# Editing an antibody Fv against a DUF6993 domain-containing protein

The target is a DUF6993 domain-containing protein from Arthrobacter.

Target sequence: MPATTETAEPAVQTAEASAVEVAERHVRDQLEKLAASSPRPNESQMLKAMTAAGFAEDDIEVSADITPTGLAVDAIEAAAPVDEQCIIGQVREGEVAMSVLPVLPGGNCFVGNGS

Starting Fv, with VH and VL each numbered sequentially: VH: EVQLVESGGGLVKPGGSLRLSCAASGFNILLSRLHWVRQAPGKGLEWVSSIHSSYSPPYYADSVKGRFTISRDNSGNSLFLQMNSLRVEDTAVYYCARNGGVRSNRGGFGYLGNWGQGTLVTVSS VL: QSVLTQTPSASGTPGQRVTISCSGSRSILETNPIYWFQQFPGAAPQLLIYRDNNRPSGVPARFSGSKSDTSASLAISGLRSEDEAHYYCAARYNSSSRPVFGGGTKVTVL

Modelled complex:
């Protein structure tokens, strides 16, 4: 069965997953593996999971939620860009949540960490 | 660590064809915007072509449009430049480059932050 | 299409400050961040300054960038012999995200 659509003339096709969709799936897979063994992973573990998903270290942001009073919350997030979209994965008590949001005006994915 | 290694350059006559390769490691090429940039001997840098996600067609400089084709092989993590109908003015060192290469901070992500060593293409009659 | 223009050469003695300019149309400079690349003979370009005035890790503080609405500048303070290289400015073209390069400036250390 001919399966390749990676020709010299690229085209937008509804049958192929986009780079954003591929990245989201890869990040989800890696974070779910991590969360299964480490329900509250640290920054280093999040960074390693994102590199396993295919991102270079210098393209990865890692952040943790902090309450308005400055106390740490039981969630940690990682993000990396694909084109002009940030692929964001959160691990909270062993549960993974994904989102895709536009890159911020400053060119980063997380508010306050890139200032 | 990110590495980009070009190959496939050589001597070719005008009107001939050549295919350049750029082997990537340290990142998945599907997830980065990639470029070919060339530099004629003793001259400046000239953008040739860029490839994006599967949703966007690639871009080409007017001087190469219709003759050059950029592509990638995600399974082999490689970028290609098929060069047809070569002309003497296509003689240059050809580099592949990717966006990124700078840790995200106040100024944002990098742009053309990783480059290969280049491969020389000589077109002469 | 807009072109970034650099003077072809600049020179200084060790310890001096050298400034390289990169001129372009207002439409390019007002809306696009400017990047600077250093290229030694026989080597690939390397990113020196990103988004007008930010240094990547490992780039010495003696390199600094600035931008106005009609030009961008790279300054090298405390010039050293190892700074002898070609320097290129570049912009990210808004609609295609493709790079546009200046013609380059050869810096000579006397």
């Amino acid at each position: 069965m001919p399966a390749t659509t990676e020709t010299a003339e690229p085209a937008v096709q509804t049958a192929e997953a986009s780079a954003v969709e591929v990245a989201e799936r890869h990040v989800r897979d890696q974070l779910e593996k991590l969360a299964a063994s480490s329900p509250r992973p640290n920054e280093s573990q999040m960074l390693k999971a994102m590199t396993a998903a295919g991102f270079a270290e210098d393209d990865i942001e890692v952040s943790a939620d902090i309450t308005p009073t400055g106390l740490a919350v039981d969630a940690i997030e990682a993000a990396a860009p694909v084109d002009e979209q940030c692929i964001i994965g959160q691990v909270r008590e062993g549960e993974v949540a994904m989102s895709v949001l536009p890159v911020l005006p400053g060119g980063n994915c997380f508010v306050g960490n890139g200032s | 660590e990110v590495q980009l290694v070009e190959s496939g350059g050589g001597l070719v006559k005008p009107g001939g064809s050549l295919r350049l390769s750029c082997a990537a490691s340290g990142f998945n090429i599907l997830l980065s915007r990639l470029h070919w940039v060339r530099q004629a001997p003793g001259k400046g840098l000239e953008w040739v072509s860029s490839i994006h996600s599967s949703y966007s067609p690639p871009y080409y400089a007017d001087s190469v449009k219709g003759r050059f084709t950029i592509s990638r092989d995600n399974s082999g993590n490689s970028l290609f430049l098929q060069m047809n109908s070569l002309r003497v003015e296509d003689t240059a060192v050809y580099y592949c480059a990717r966006n990124g290469g700078v840790r995200s901070n106040r100024g944002g992500f990098g742009y053309l932050g990783n480059w290969g060593q280049g491969t020389l293409v000589t077109v002469s009659s | 299409q807009s072109v970034l223009t650099q003077t072809p050469s600049a020179s200084g003695t060790p310890g001096q400050r050298v400034t390289i300019s990169c001129s372009g149309s207002r439409s390019i400079l007002e809306t696009n961040p400017i990047y600077w690349f250093q290229q030694f003979p026989g080597a690939a370009p390397q990113l020196l300054i990103y988004r007008d005035n930010n240094r990547p890790s490992g780039v010495p503080a003696r390199f600094s960038g600035s931008k106005s609405d009609t030009s961008a500048s790279l300054a090298i303070s405390g010039l050293r012999s190892e700074d002898e290289a070609h320097y290129y400015c570049a912009a990210r073209y808004n609609s295609s995200s493709r790079p546009v390069f200046g013609g380059g400036t050869k810096v000579t250390v006397l």

All structures and binding effects described here come from computation, and none has been measured.

## Round 1: VH L30V, R103I and N105R

With VH L30V, R103I and N105R, the binder is predicted to bind far less avidly than the starting design, which serves as the reference. Originally, VH Leu30 rests against the target's Val22 and VH Arg103 against its Asp58, while VH Asn105 has no stable partner. The variant cannot be placed reliably on the target. Shortening a hydrophobic contact and removing a positive charge beside an aspartate are both plausible costs.

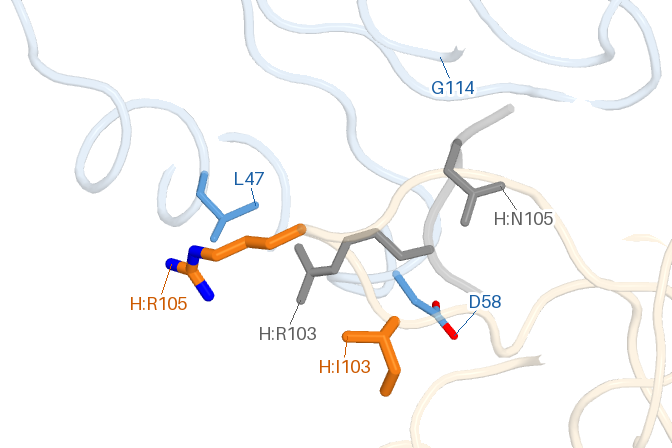
VH N105R and R103I, overlaid on the earlier pose near target Leu47, Asp58 and Gly114, with old side chains gray, new ones orange and target residues blue. Only one of the repeated predictions is pictured each time, with dashes for its possible hydrogen bonds; some don't hold up in repeat predictions, and the text doesn't count them.

## Round 2: VH R103H and N105L

Computed for VH R103H and N105L: weaker binding to the target. Again the binding mode is uncertain, although VH Leu30 is intact. Histidine is shorter than arginine and mostly neutral, so it may be a poorer neighbour for the target's Asp58, though the new leucine could also contribute.

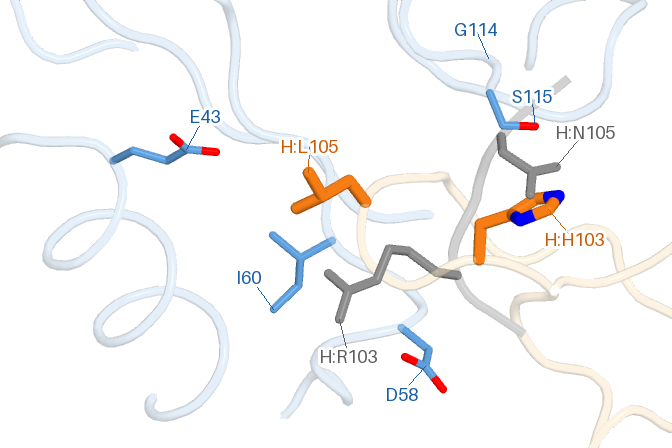
VH R103H and N105L, with target Glu43, Asp58, Ile60, Gly114 and Ser115.

## Round 3: VH G101S

Given VH G101S, the variant is expected to fall short of the reference in binding. The glycine only grazes the target's Asp58 and Asp59. Serine hydrogen-bonds to the Asp58 backbone and lies against Asp59, but the binder moves. The added contacts do not account for the loss; CDR-H3 may need glycine's compactness or flexibility here.

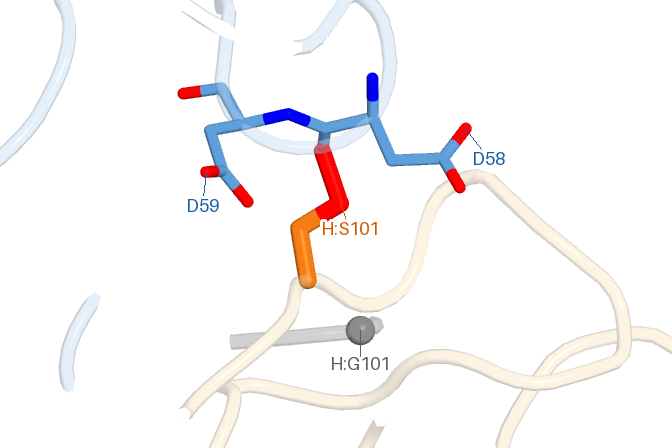
VH G101S beside target Asp58 and Asp59, with the old binder superposed on the new pose.

## Round 4: VH V102G, VH R103D and VL S97N

Against the target, the form carrying VH V102G, VH R103D and VL S97N is predicted to perform worse than the reference. Beforehand, VH Val102 brushes the target's Asp58 and VL Ser97 makes no lasting contact; afterwards, no dependable pose emerges. R103D puts a negative charge where arginine met Asp58, suggesting repulsion. Every variant lacking VH Arg103 has lost a clear pose, although each carries other edits.

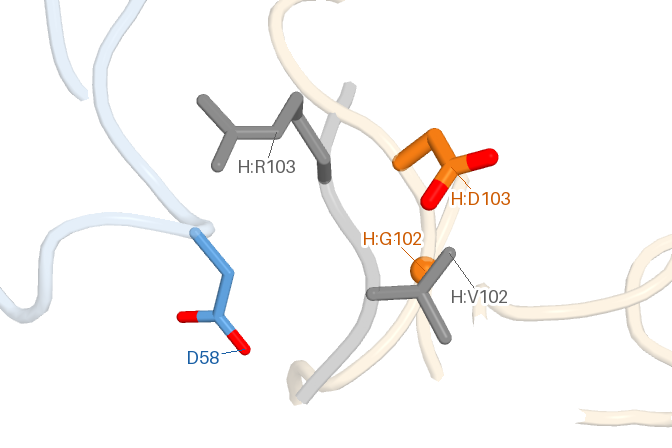
VH R103D and V102G, overlaid on the earlier pose near target Asp58.

## Round 5: VH S54D and Y59N

With VH S54D and Y59N, the binder is predicted to bind more avidly, and this variant becomes the reference. VH Ser54 only skims the target's Ala19; in an altered pose, the aspartate skims both Ala19 and Asp83. Neither tyrosine nor asparagine at VH 59 makes consistent contact with the target. These slight changes leave the gain unexplained, and neither edit can be credited alone.

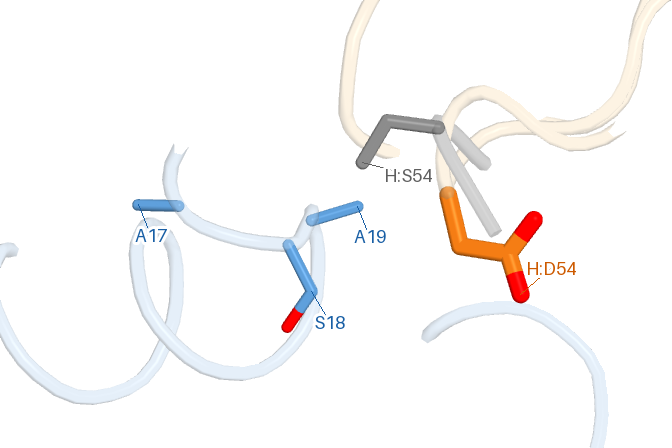
VH S54D near target Ala17, Ser18 and Ala19.

## Round 6: VH N28L

Computed for VH N28L: tighter binding to the target, so the edit is carried forward. Like the asparagine, the leucine lies against the target's Gly54 and forms a main-chain hydrogen bond with it. Because the contacts are unchanged, the explanation is tentative: a nonpolar side chain may cover this glycine at a lower cost in shed water than an amide.

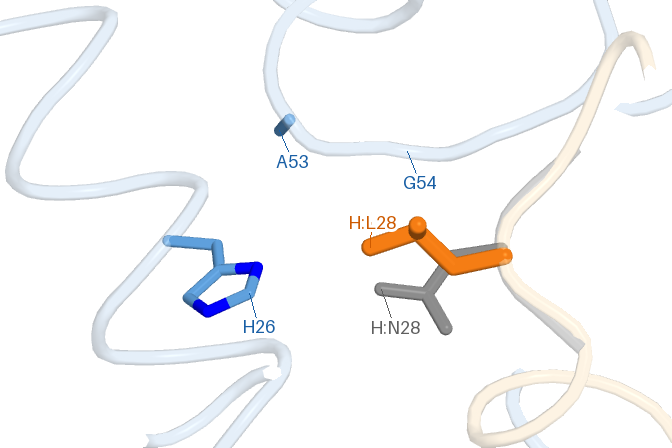
VH N28L with target His26, Ala53 and Gly54.

## Round 7: VH G26V

Given VH G26V, the variant is expected to fall far short of the reference in binding. The glycine lightly touches the target's Phe55 and Ala56, whereas valine has no stable contact and the binder repositions. VH Phe27 leaves target Ala56, VH Leu28 loses its bond to target Gly54, and VH Leu30 leaves target Val22.

New contacts, from VH Leu31, His52 and Arg106 to target Gly54, Ala19 and Asn113 respectively, do not compensate. CDR-H1 probably relies on a backbone conformation that glycine allows and branched valine resists.

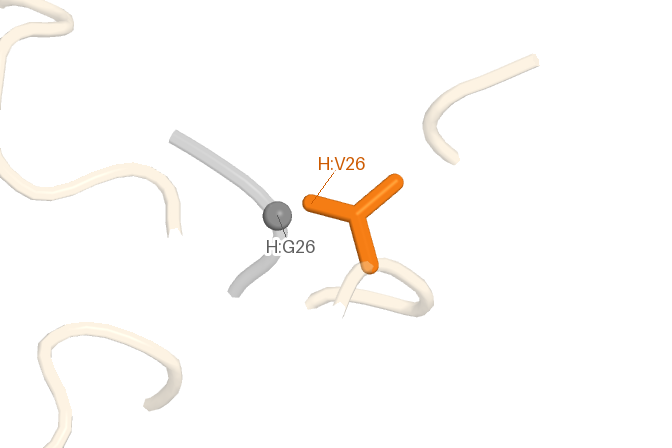
VH G26V, with no target residue near enough to be drawn.

## Round 8: VH L31F, V102G and S104I

Against the target, the form with VH L31F, V102G and S104I is predicted to perform better, and it becomes the reference. VH Leu31 contacts the target's Ala23, Gly54 and Phe55; phenylalanine keeps these and reaches Val22 and Val82. VH Gly102 and Ile104 merely graze target Asp58. As the pose adjusts, VH Arg33 gains a salt bridge to target Glu84, and VL Arg51 a hydrogen bond to the backbone of target Gly106.

Fuller occupation of a hydrophobic patch by the aromatic ring is the likeliest explanation, although L31F is not tested alone.

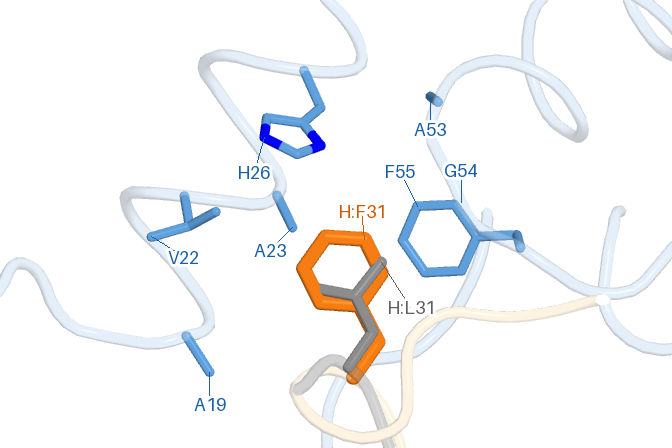
VH L31F among target Ala19, Val22, Ala23, His26, Ala53, Gly54 and Phe55.

## Round 9: VH L30I and S53T

With VH L30I and S53T, the binder is expected to bind much as before, so the reference stands. Isoleucine preserves leucine's contacts with the target's Ala19 and Val22. Threonine retains serine's side-chain hydrogen bond to target Asp83, exchanging the main-chain one for packing against Val82 and Asp83. VH Arg33 loses target Glu84, while VL Arg51 gains a bond to the backbone of target Pro105. These conservative exchanges appear to balance.

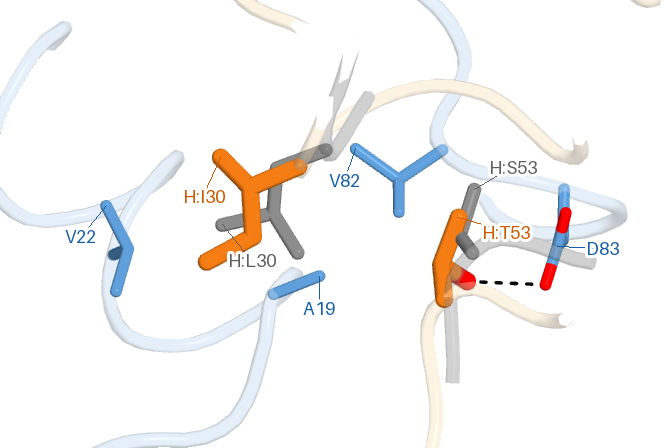
VH S53T and L30I with target Ala19, Val22, Val82 and Asp83.

## Round 10: VH R33S

Computed for VH R33S: essentially unaltered binding, and the edit is not kept. Arginine's salt bridges to the target's Asp83 and Glu84 give way to hydrogen bonds from serine's backbone and side chain to Asp83. VL Arg51 again picks up the backbone of target Pro105. A neutral polar partner seems sufficient, perhaps because water competes with the salt bridges.

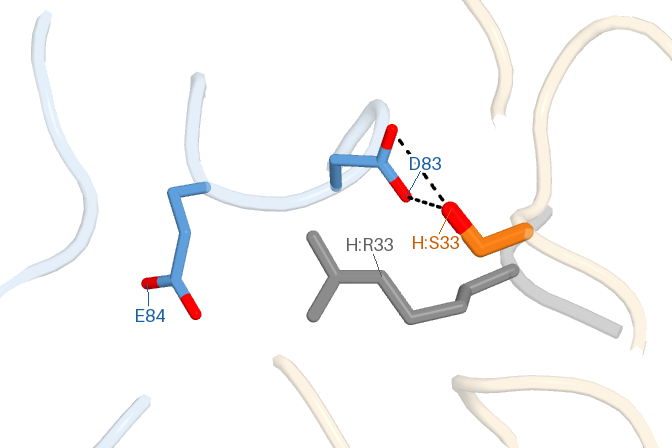
VH R33S beside target Asp83 and Glu84.

## Round 11: VH L28N, L30I and D54S

Given VH L28N, L30I and D54S, the variant is expected to bind less well than the reference. There, VH Asp54 lies against the target's Ser18 and hydrogen-bonds to the backbone of Ala19; serine instead bonds through its own backbone to target Asp83. VH Asn28 still engages target Gly54, but VH Ile30 holds only target Val22, and VH Phe27 loses target Ala56.

Since L30I was tolerated alongside S53T, the reversions are the likelier causes. Round 6 supports leucine directly, whereas the case for aspartate remains indirect.

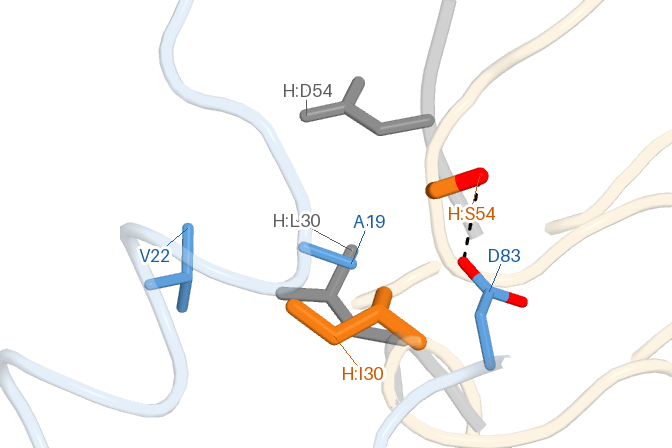
VH D54S and L30I near target Ala19, Val22 and Asp83, with the old binder superposed on the new pose.

## Round 12: VH H52G

Against the target, the VH H52G form is predicted to perform on a par with the reference, which is retained. Histidine and glycine alike make only marginal contact with the target's Asp83, so the ring apparently contributes little. The bridge from VH Arg33 to target Glu84 disappears, again without evident cost.

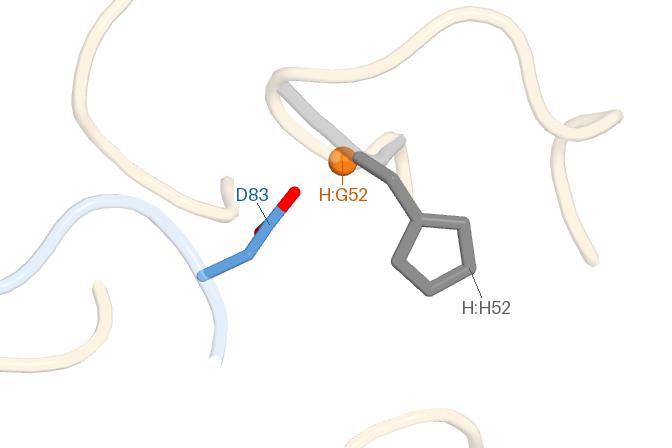
VH H52G near target Asp83.

## Round 13: VH F27K, VH F109Y and VL R51Y

With VH F27K, VH F109Y and VL R51Y, the binder is predicted to bind far less avidly. Lysine gives up phenylalanine's contact with the target's Ala56. In the displaced pose, VH Leu28 loses its bond to target Gly54, and VH Leu30 slides from target Ala19 and Val22 onto Gly54.

VH Tyr109 keeps the main-chain bond to target Gly107 but now packs against Pro81 and Glu84. VL Tyr51 covers target Pro105 to Gly107 without arginine's hydrogen bond to Gly106. The disruption of CDR-H1 resembles round 7 and points to F27K, without isolating it.

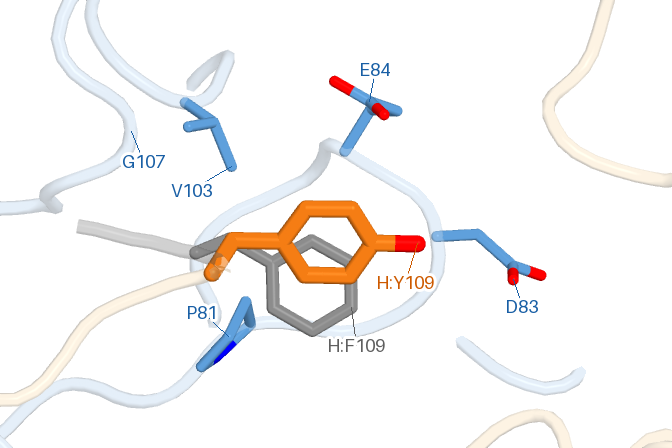
VH F109Y with target Pro81, Asp83, Glu84, Val103 and Gly107, the old binder superposed on the new pose.

## Round 14: VH G101E and F109G

Computed for VH G101E and F109G: weaker binding to the target. In the reference, the backbone of VH Gly101 hydrogen-bonds to the target's Asp59; glutamate instead meets Pro81 and sits near the like charge of Glu84. VH position 109 loses both its packing and its bond with target Gly107.

VL Arg51 also loses its bond to target Gly106, and the bridges from VH Arg33 to target Asp83 and VL Arg92 to target Glu84 break. Repulsion and the missing ring could both contribute.

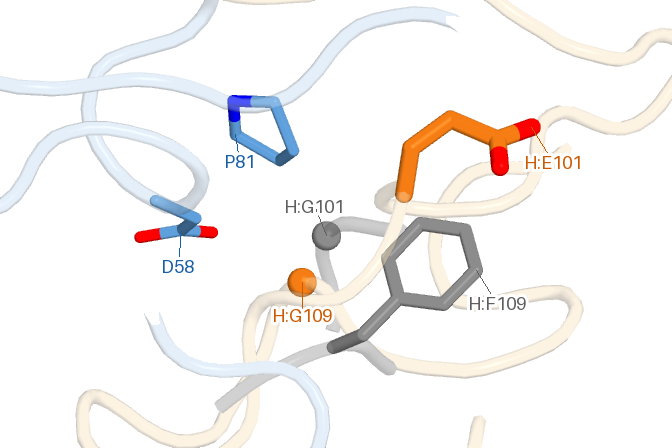
VH F109G and G101E near target Asp58 and Pro81, with the old binder superposed on the new pose.

## Round 15: VH S53A, VH G100R and VL R92K

Given VH S53A, VH G100R and VL R92K, the variant is expected to fall short of the reference in binding. Alanine keeps the main-chain bond to the target's Asp83 but lacks serine's bonding hydroxyl. VL Lys92 fails to maintain arginine's bridge to target Glu84. VH Arg100 forms a salt bridge with target Asp58, where glycine only grazed Asp59, and the binder shifts. The new ion pair apparently does not offset the lost polar contacts or the added bulk.

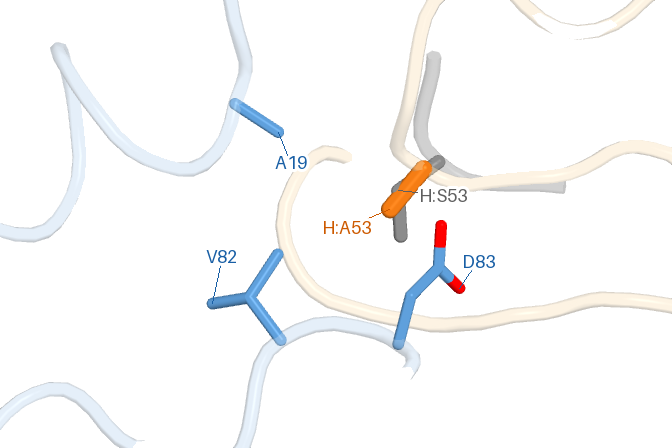
VH S53A with target Ala19, Val82 and Asp83.

## The resulting design

The best design is that of round 8, carrying VH N28L, L31F, S54D, Y59N, V102G and S104I. Its interface is modelled with confidence, and its predicted binding is far better than the starting design's.

Final sequence: VH: EVQLVESGGGLVKPGGSLRLSCAASGFLILFSRLHWVRQAPGKGLEWVSSIHSDYSPPNYADSVKGRFTISRDNSGNSLFLQMNSLRVEDTAVYYCARNGGGRINRGGFGYLGNWGQGTLVTVSS VL: QSVLTQTPSASGTPGQRVTISCSGSRSILETNPIYWFQQFPGAAPQLLIYRDNNRPSGVPARFSGSKSDTSASLAISGLRSEDEAHYYCAARYNSSSRPVFGGGTKVTVL

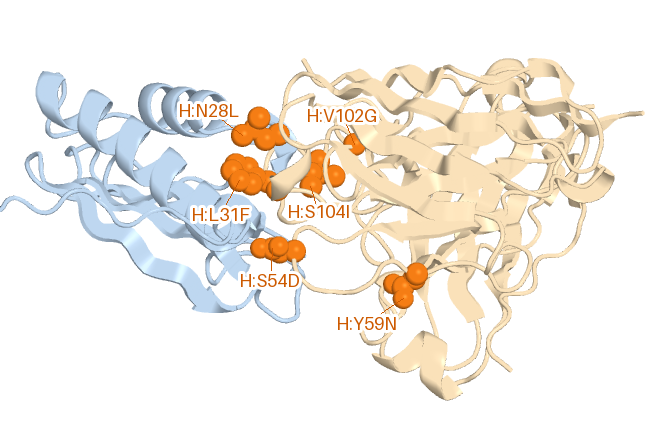
The whole final complex, with the target pale blue, the binder pale orange and side chains that differ from the start as orange spheres.

## What the target wants from a binder

The predictions favor a hydrophobic CDR-H1: VH Phe27 on target Ala56, VH Leu28 on target Gly54, leucine or isoleucine at VH 30 against target Val22, and VH Phe31 spanning target Val22, Ala23, Phe55 and Val82.

At the target's acidic residues, they favor positive or hydroxyl-bearing partners. VH Arg98 and Arg106 pair with target Asp59 and Glu43, though neither is tested by editing, and VL Arg92 pairs with target Glu84. Target Asp83 accepts serine or threonine at VH 53 and arginine or serine at VH 33, while VH His52 appears dispensable. Bonds to the target's backbone complete the interface, from VH Asp54 to Ala19, VL Arg51 to Gly106 and VH Phe109 to Gly107.

The predictions argue against replacing VH Gly26 or Gly101 and, less directly, against removing VH Phe27, Arg103 or Phe109 or placing acidic side chains near the target's carboxylates. New contacts that come at the expense of CDR-H1's hold on the target are not favored.